Student: The target is a bacterial MerR family transcriptional regulator, possibly just one domain, and its site is a largely helical, hydrophobic surface.

Target sequence: MEENMLIGEVCRQAGCTPRTVRHYETEKIIVPIIVTQSGRKLYSKDSVLIILTVRLLKRLGYSLKDIRKIINLTKSRDTKHRRLTKRIRKMLSESLSSIDSELELLTGSRHKIADLLVKTEKCQSCSAADCKECCELKGLRTLGLLGG

Starting minibinder: SDFDDIDWDNLSAEELERRVDRLSKEEFRELFRAALKSGKLSPEQLQVFLEHMLKNFSPPEIAGFAIMILYQIHNN

Predicted complex (target, then binder):
Amino acid sequence: MEENMLIGEVCRQAGCTPRTVRHYETEKIIVPIIVTQSGRKLYSKDSVLIILTVRLLKRLGYSLKDIRKIINLTKSRDTKHRRLTKRIRKMLSESLSSIDSELELLTGSRHKIADLLVKTEKCQSCSAADCKECCELKGLRTLGLLGG
Amino acid sequence: SDFDDIDWDNLSAEELERRVDRLSKEEFRELFRAALKSGKLSPEQLQVFLEHMLKNFSPPEIAGFAIMILYQIHNN
Repeated sequence: MEENMLIGEVCRQAGCTPRTVRHYETEKIIVPIIVTQSGRKLYSKDSVLIILTVRLLKRLGYSLKDIRKIINLTKSRDTKHRRLTKRIRKMLSESLSSIDSELELLTGSRHKIADLLVKTEKCQSCSAADCKECCELKGLRTLGLLGG
Repeated sequence: SDFDDIDWDNLSAEELERRVDRLSKEEFRELFRAALKSGKLSPEQLQVFLEHMLKNFSPPEIAGFAIMILYQIHNN
């Protein structure tokens, strides 16, 4: 019952600064469980796990706004485990969609490079003195890879 | 789990760091799950786990750890 922590102990356990804890408190990500009459704030051990979760989710690119929504679902006392799971699945789906978009861009770049390799392969055995007139290099001229 | 018998109270962060550096990714996940279940992690031990995750795991794998922690918090 009295294993509550002052902000200094939270910071030491979570590997963060007091400024970070105060910021998360302002954002309602962390809430002290007791505020004494002297104004001292005490935090539960869950606060350390919450801070760790925030650090991991920030590494993944989530905003503090989105992180707060997820943390608030974990604090719910009702039996709606499925609401937390649904939010997590939404996060994973958004991450997958972002990855798919990057793959599409990279695939397009790969095709362009592969095409250039095919087109320039014939240049290694070409006896022409001037590449400006070569129909095989039209794509290179479009890209500005050949002078003139 | 092979890690259910760990004496967390007497495991230094330095020794934990050496242990995690020798583990496969699957073994690390099982160790972290056991550590969360124990409820006994010191701040130094938590930092070892966090640093190892951020250094050695991909974003989807880091998401897996975040999910593990979120369910632990939810079920407390």

Tutor: Every structure and outcome here is computed rather than measured. Each round alters the best design so far, and replaced residues always belong to the binder.

Student: In helix 2, Leu36 grazes target Leu49. Would leucine 36 to phenylalanine be a gain or a loss for binding?

Tutor: A predicted gain, so it stays. Phe36 makes no lasting contact, but the binder shifts, pairing its Glu51 with target Arg59 and its Leu46 with target Leu49. The benefit seems indirect.

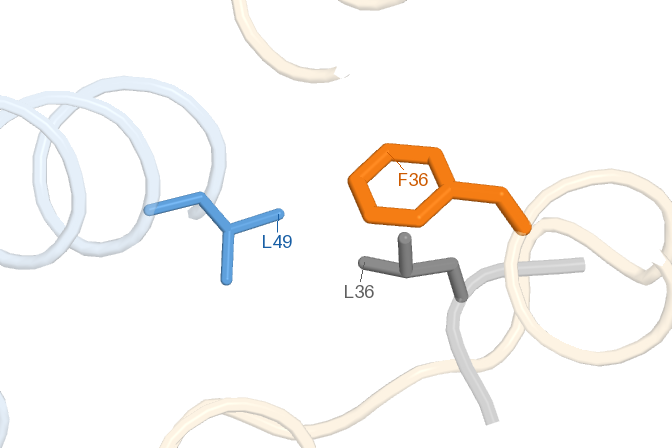
Leucine 36 to phenylalanine near target Leu49, with the old side chain gray, the new orange and target residues blue. The close-ups each come from a single predicted structure, whose polar contacts are dashed; the text follows the consensus of the predictions, so the two can differ.

Student: That Glu51 salt bridge comes from helix 3. Would I regret ordering glutamate 51 to aspartate?

Tutor: Probably; predicted binding worsens. The bridge disappears, presumably because aspartate has the charge but lacks the reach.

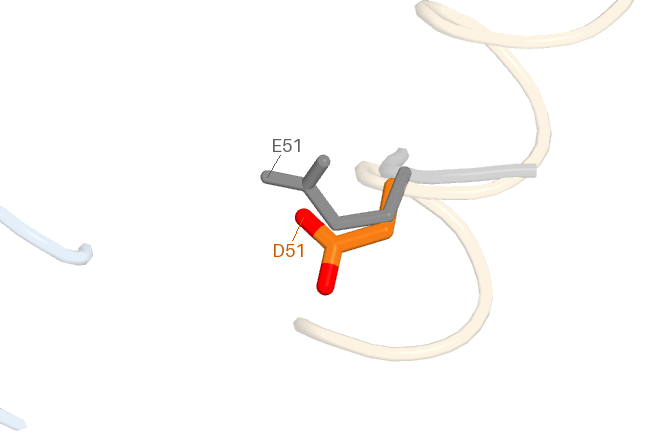
Glutamate 51 to aspartate.

Student: Asn75, in helix 4, hydrogen-bonds to target Thr74's backbone. Does asparagine 75 to leucine strengthen binding?

Tutor: No, modelled binding weakens sharply and the binder shifts. Leucine's side chain cannot hydrogen-bond, which probably costs an anchor.

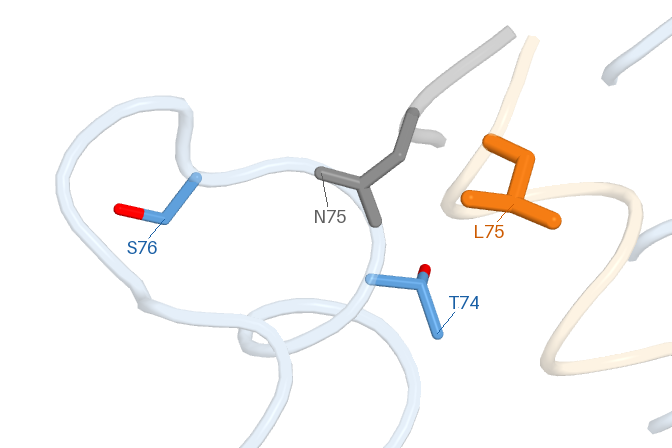
Asparagine 75 to leucine, with target Thr74 and Ser76.

Student: Nearby, Ile73 rests against target Asp46, Leu49 and Ile50. Is isoleucine 73 to tyrosine a gain or a loss?

Tutor: A large predicted loss, leaving no reliable placement for the binder. The ring is probably too bulky for that niche.

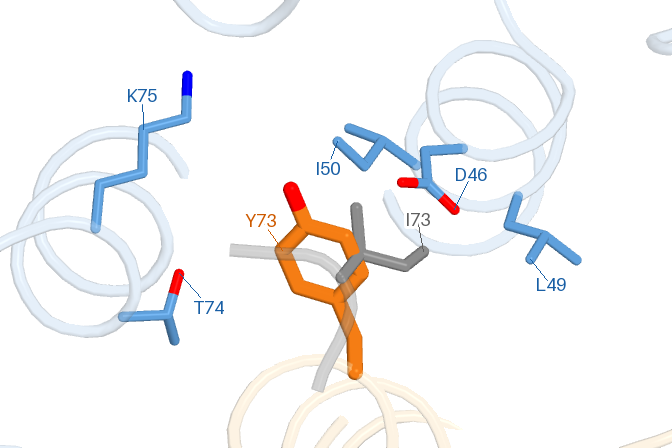
Isoleucine 73 to tyrosine, with target Asp46, Leu49 and Ile50.

Student: Loop residue Leu41 hydrogen-bonds through its backbone to target Lys45, and Gln47 in helix 3 brushes target Leu52. Would I regret leucine 41 to valine with glutamine 47 to glutamate?

Tutor: Probably; expected binding is far worse, with no convincing pose. This round cannot separate the two replacements.

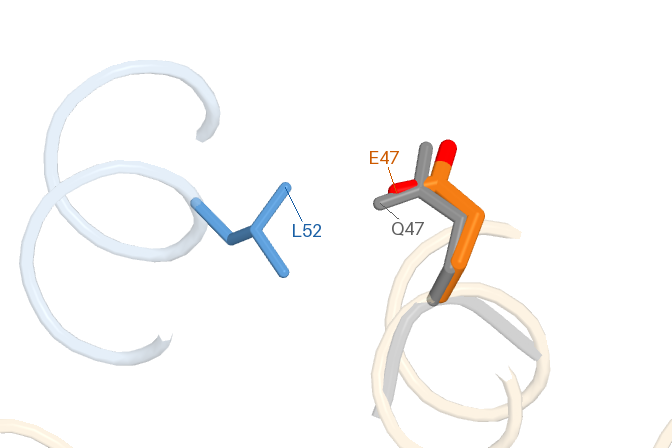
Glutamine 47 to glutamate, with target Leu52.

Student: Gly64, in helix 4, has no lasting target contact. Does glycine 64 to phenylalanine bring stronger binding?

Tutor: No, predicted binding weakens. The ring finds no steady partner, and the binder moves, losing its bonds to target Lys45 and Arg59. The bulk may disturb how the helix sits.

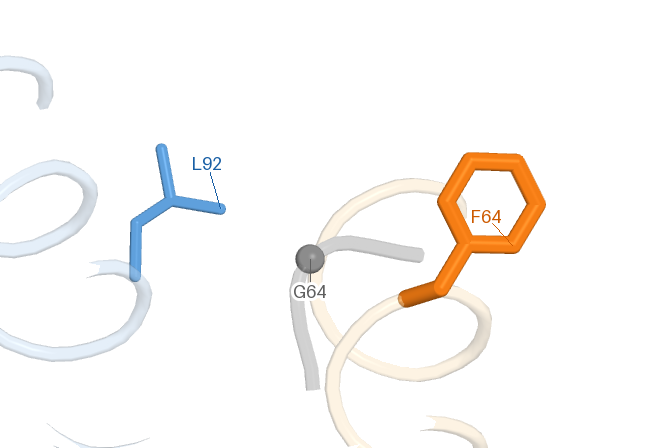
Glycine 64 to phenylalanine, with target Leu92.

Student: Ala66, on the same helix, touches target Leu57. Gain or loss for alanine 66 to arginine?

Tutor: A large computed loss, with no dependable pose. A long, charged side chain probably cannot fit this tight hydrophobic spot.

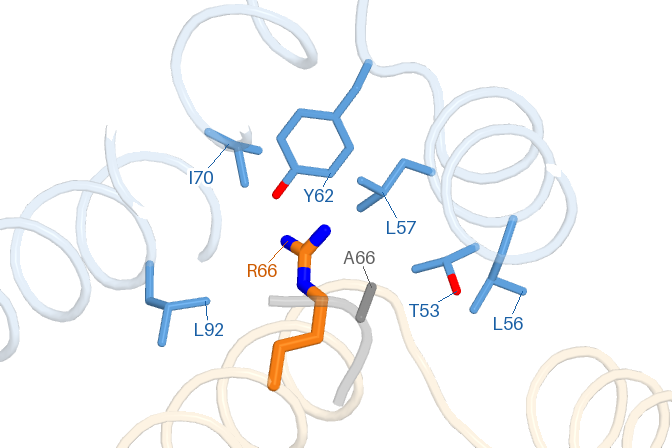
Alanine 66 to arginine, with target Leu56, Leu57 and Tyr62.

Student: Leu54, in helix 3, leans on target Leu56. Would I regret leucine 54 to asparagine?

Tutor: Probably; predicted binding falls steeply and the placement becomes uncertain. A polar amide likely covers that leucine poorly.

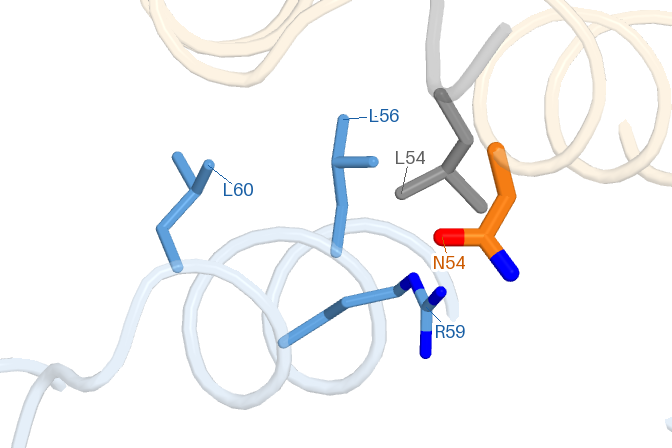
Leucine 54 to asparagine, with target Leu56, Arg59 and Leu60.

Student: Back to Asn75 and its bond to target Thr74. Does asparagine 75 to histidine beat the best design so far?

Tutor: Yes, stronger binding is predicted, and it joins Phe36. Histidine hydrogen-bonds to the backbones of both target Thr74 and Ser76, plausibly securing the helix's end.

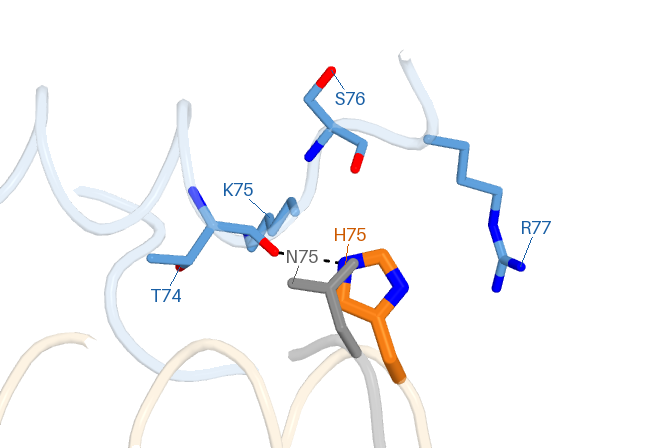
Asparagine 75 to histidine, with target Thr74, Ser76 and Arg77.

Student: Starting from those bonds, is histidine 75 to threonine a gain or a loss?

Tutor: A large modelled loss. Both bonds vanish and the binder shifts. Threonine is polar, but probably too short.

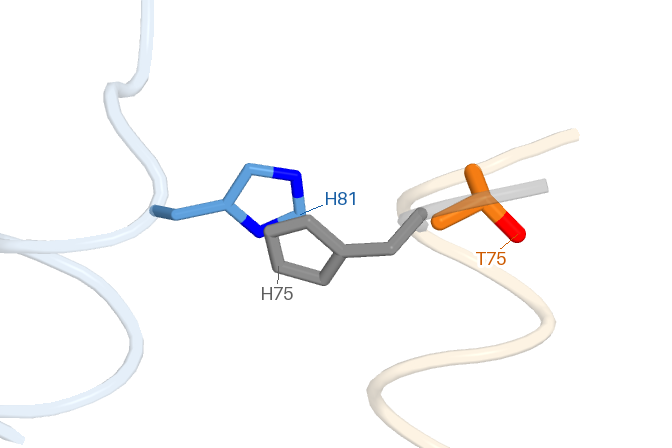
Histidine 75 to threonine, with target His81.

Student: Tyr71, in helix 4, currently lies against target Thr74. Would I regret tyrosine 71 to glutamate?

Tutor: Probably; expected binding is much worse. Glutamate holds no contact and the pose changes, suggesting that the broad ring helps seat the helix.

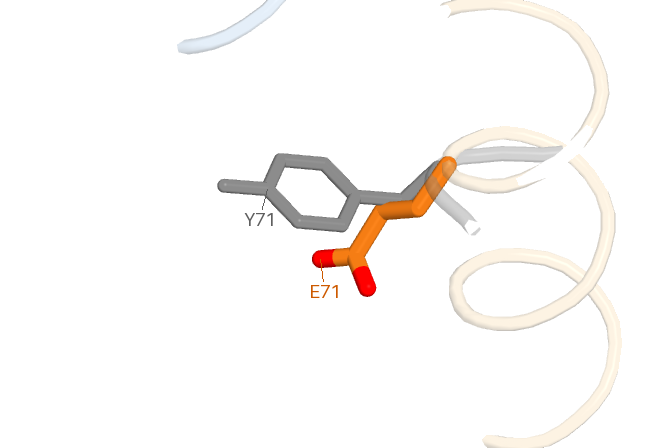
Tyrosine 71 to glutamate.

Student: Gln47 still grazes target Leu52, and Ile73 meets target Asp46, Leu49 and Ile50. Does glutamine 47 to glutamate with isoleucine 73 to methionine strengthen binding?

Tutor: No, predicted binding weakens greatly, without a trustworthy pose. Flexible methionine may fill the niche poorly, but its effect isn't isolated.

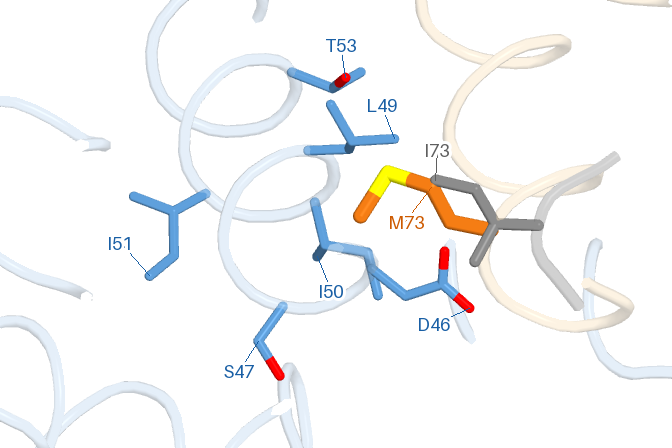
Isoleucine 73 to methionine, with target Asp46, Leu49 and Ile50.

Student: Loop residue Asn10 has no target partner, while His74 in helix 4 hydrogen-bonds to target Thr74 and touches target Lys75. Gain or loss for asparagine 10 to lysine with histidine 74 to phenylalanine?

Tutor: Neither, by prediction, so both are left out. Lys10 stays unengaged, and Phe74 meets target Ile50, Ile71 and Lys75. That packing may offset losing His74's hydrogen bond and the one from binder His75 to target Ser76.

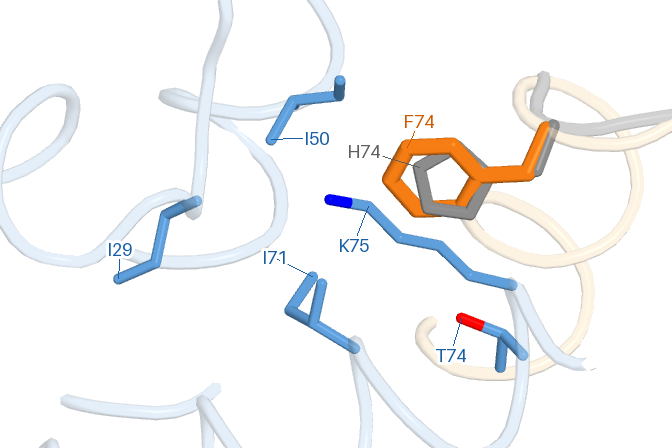
Histidine 74 to phenylalanine, with target Ile50, Ile71 and Lys75.

Student: Would I regret glutamine 47 to glutamate alone, given its light touch on target Leu52?

Tutor: Probably; computed binding is far worse despite a new salt bridge to target Arg55. The contacts don't explain it. This replacement could account for both earlier paired losses.

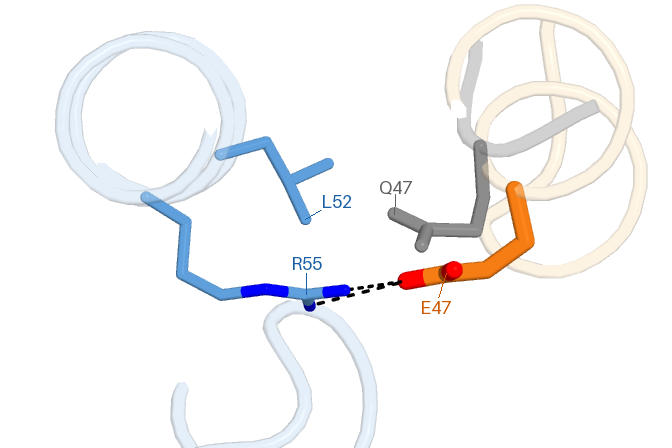
Glutamine 47 to glutamate, with target Leu52 and Arg55.

Student: Leu50 in helix 3 contacts target Leu52, and Ile62 in helix 4 contacts target Leu56 and Leu60. Does leucine 50 to asparagine with isoleucine 62 to alanine bring stronger binding?

Tutor: Yes, predicted binding strengthens, and both carry forward. Asn50 hydrogen-bonds to target Leu52's backbone and touches target Leu56. Ala62 keeps target Leu60, which binder Leu54 and Pro59 now also reach, and binder Gln47 settles against target Leu52. Less bulk may let the helices nestle closer, though neither replacement can be credited alone.

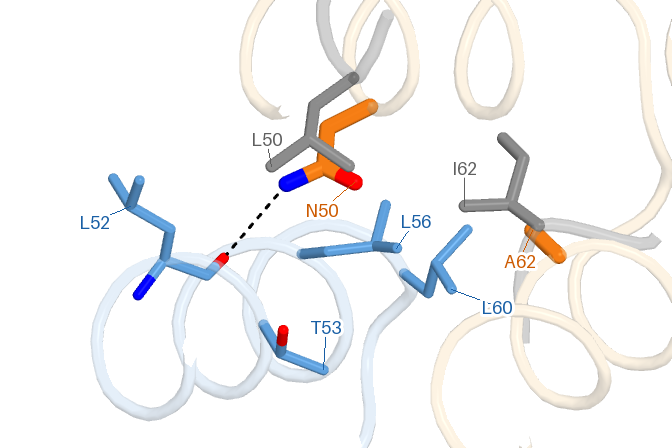
Leucine 50 to asparagine and isoleucine 62 to alanine, with target Leu52, Leu56 and Leu60.

Student: With Gln47 now resting on target Leu52, is glutamine 47 to glutamate a gain or a loss?

Tutor: Neither is predicted, so glutamine stays. Glutamate keeps that contact and bridges to target Arg55, but binder Asn50 loses its hydrogen bond and binder Pro59 leaves target Leu60, perhaps cancelling any benefit. The same replacement evidently fares differently in different surroundings.

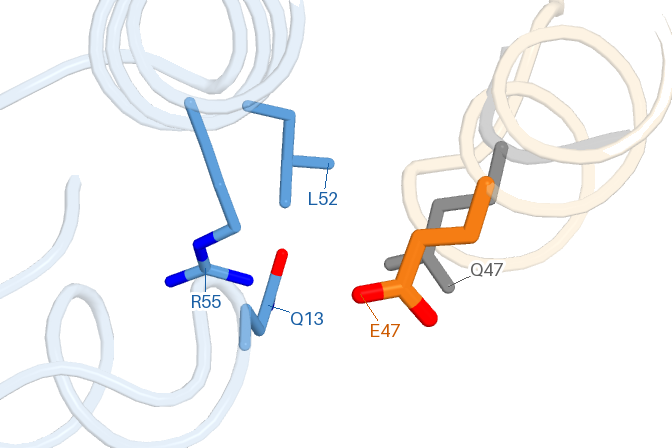
Glutamine 47 to glutamate, with target Gln13, Leu52 and Arg55.

Student: Ala66 still sits against target Leu57. Would I regret alanine 66 to phenylalanine?

Tutor: Probably; modelled binding drops sharply, with no settled pose. Since a hydrophobic ring fares like arginine, size is the likely problem.

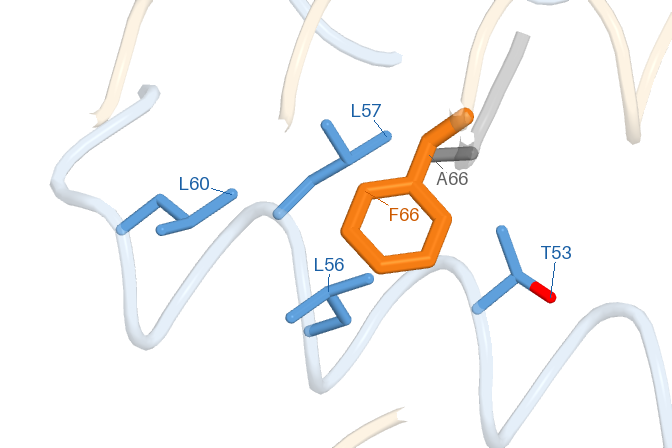
Alanine 66 to phenylalanine, with target Thr53, Leu56 and Leu57.

Student: Glu17, in helix 1, lacks a target partner. Does glutamate 17 to aspartate strengthen binding?

Tutor: No; predicted binding roughly matches the best design so far, which stands. Aspartate also stays out of contact, probably explaining the tie.

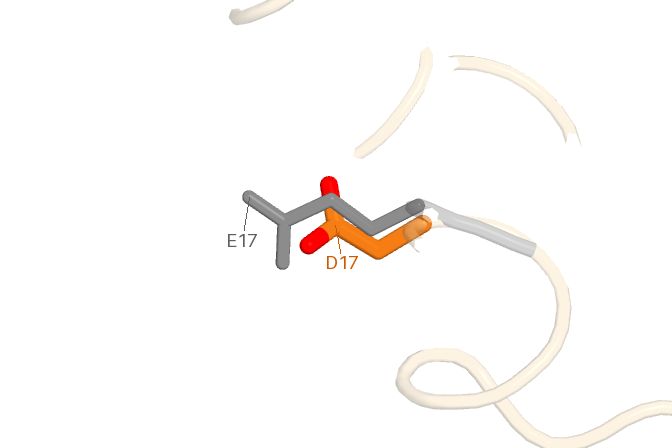
Glutamate 17 to aspartate.

Student: Neither Asn10 in its loop nor Glu26 in helix 2 engages the target. Gain or loss for asparagine 10 to arginine with glutamate 26 to aspartate?

Tutor: Neither one, as computed, and they aren't kept. Both remain off the interface, where they presumably matter little.

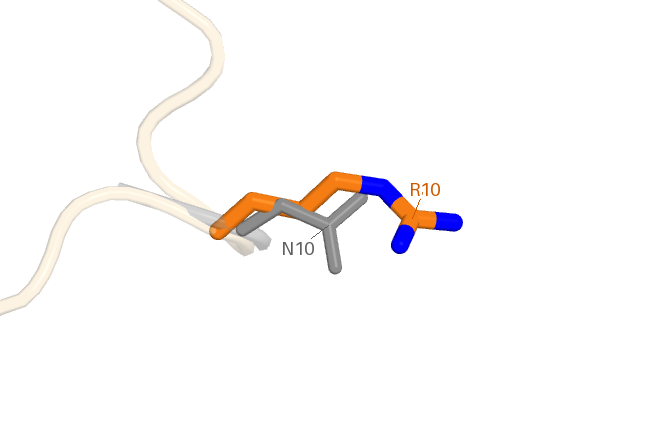
Asparagine 10 to arginine.

Student: Which design comes out best?

Tutor: The one carrying Phe36, Asn50, Ala62 and His75. It is predicted to bind far better than the start, with a confidently modelled interface.

Final sequence: SDFDDIDWDNLSAEELERRVDRLSKEEFRELFRAAFKSGKLSPEQLQVFNEHMLKNFSPPEAAGFAIMILYQIHHN

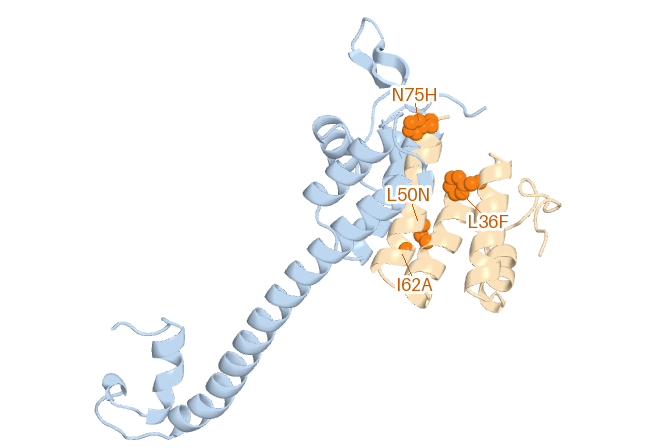
The final complex, with the target pale blue, the binder pale orange and side chains that differ from the start as orange spheres.

Student: So what does this target want from a binder?

Tutor: The predictions favor helices 3 and 4 fitting closely over the target's hydrophobic stretch from Leu49 to Leu60. On the binder, that means hydrophobic Leu54 and Ile73, aromatic Tyr71, a small Ala66, and Asn50 together with Ala62, while Phe36 seems to help indirectly. Around that core, they favor polar side chains with enough reach: Glu51 for target Arg59, and His75 for the backbones of target Thr74 and Ser76.

They disfavor bulk at binder positions 64 and 66, tyrosine at 73, asparagine at 54, glutamate at 71, a shorter acid at 51, and leucine or threonine at 75. Glutamate at 47 is neutral at best, even when it forms a salt bridge.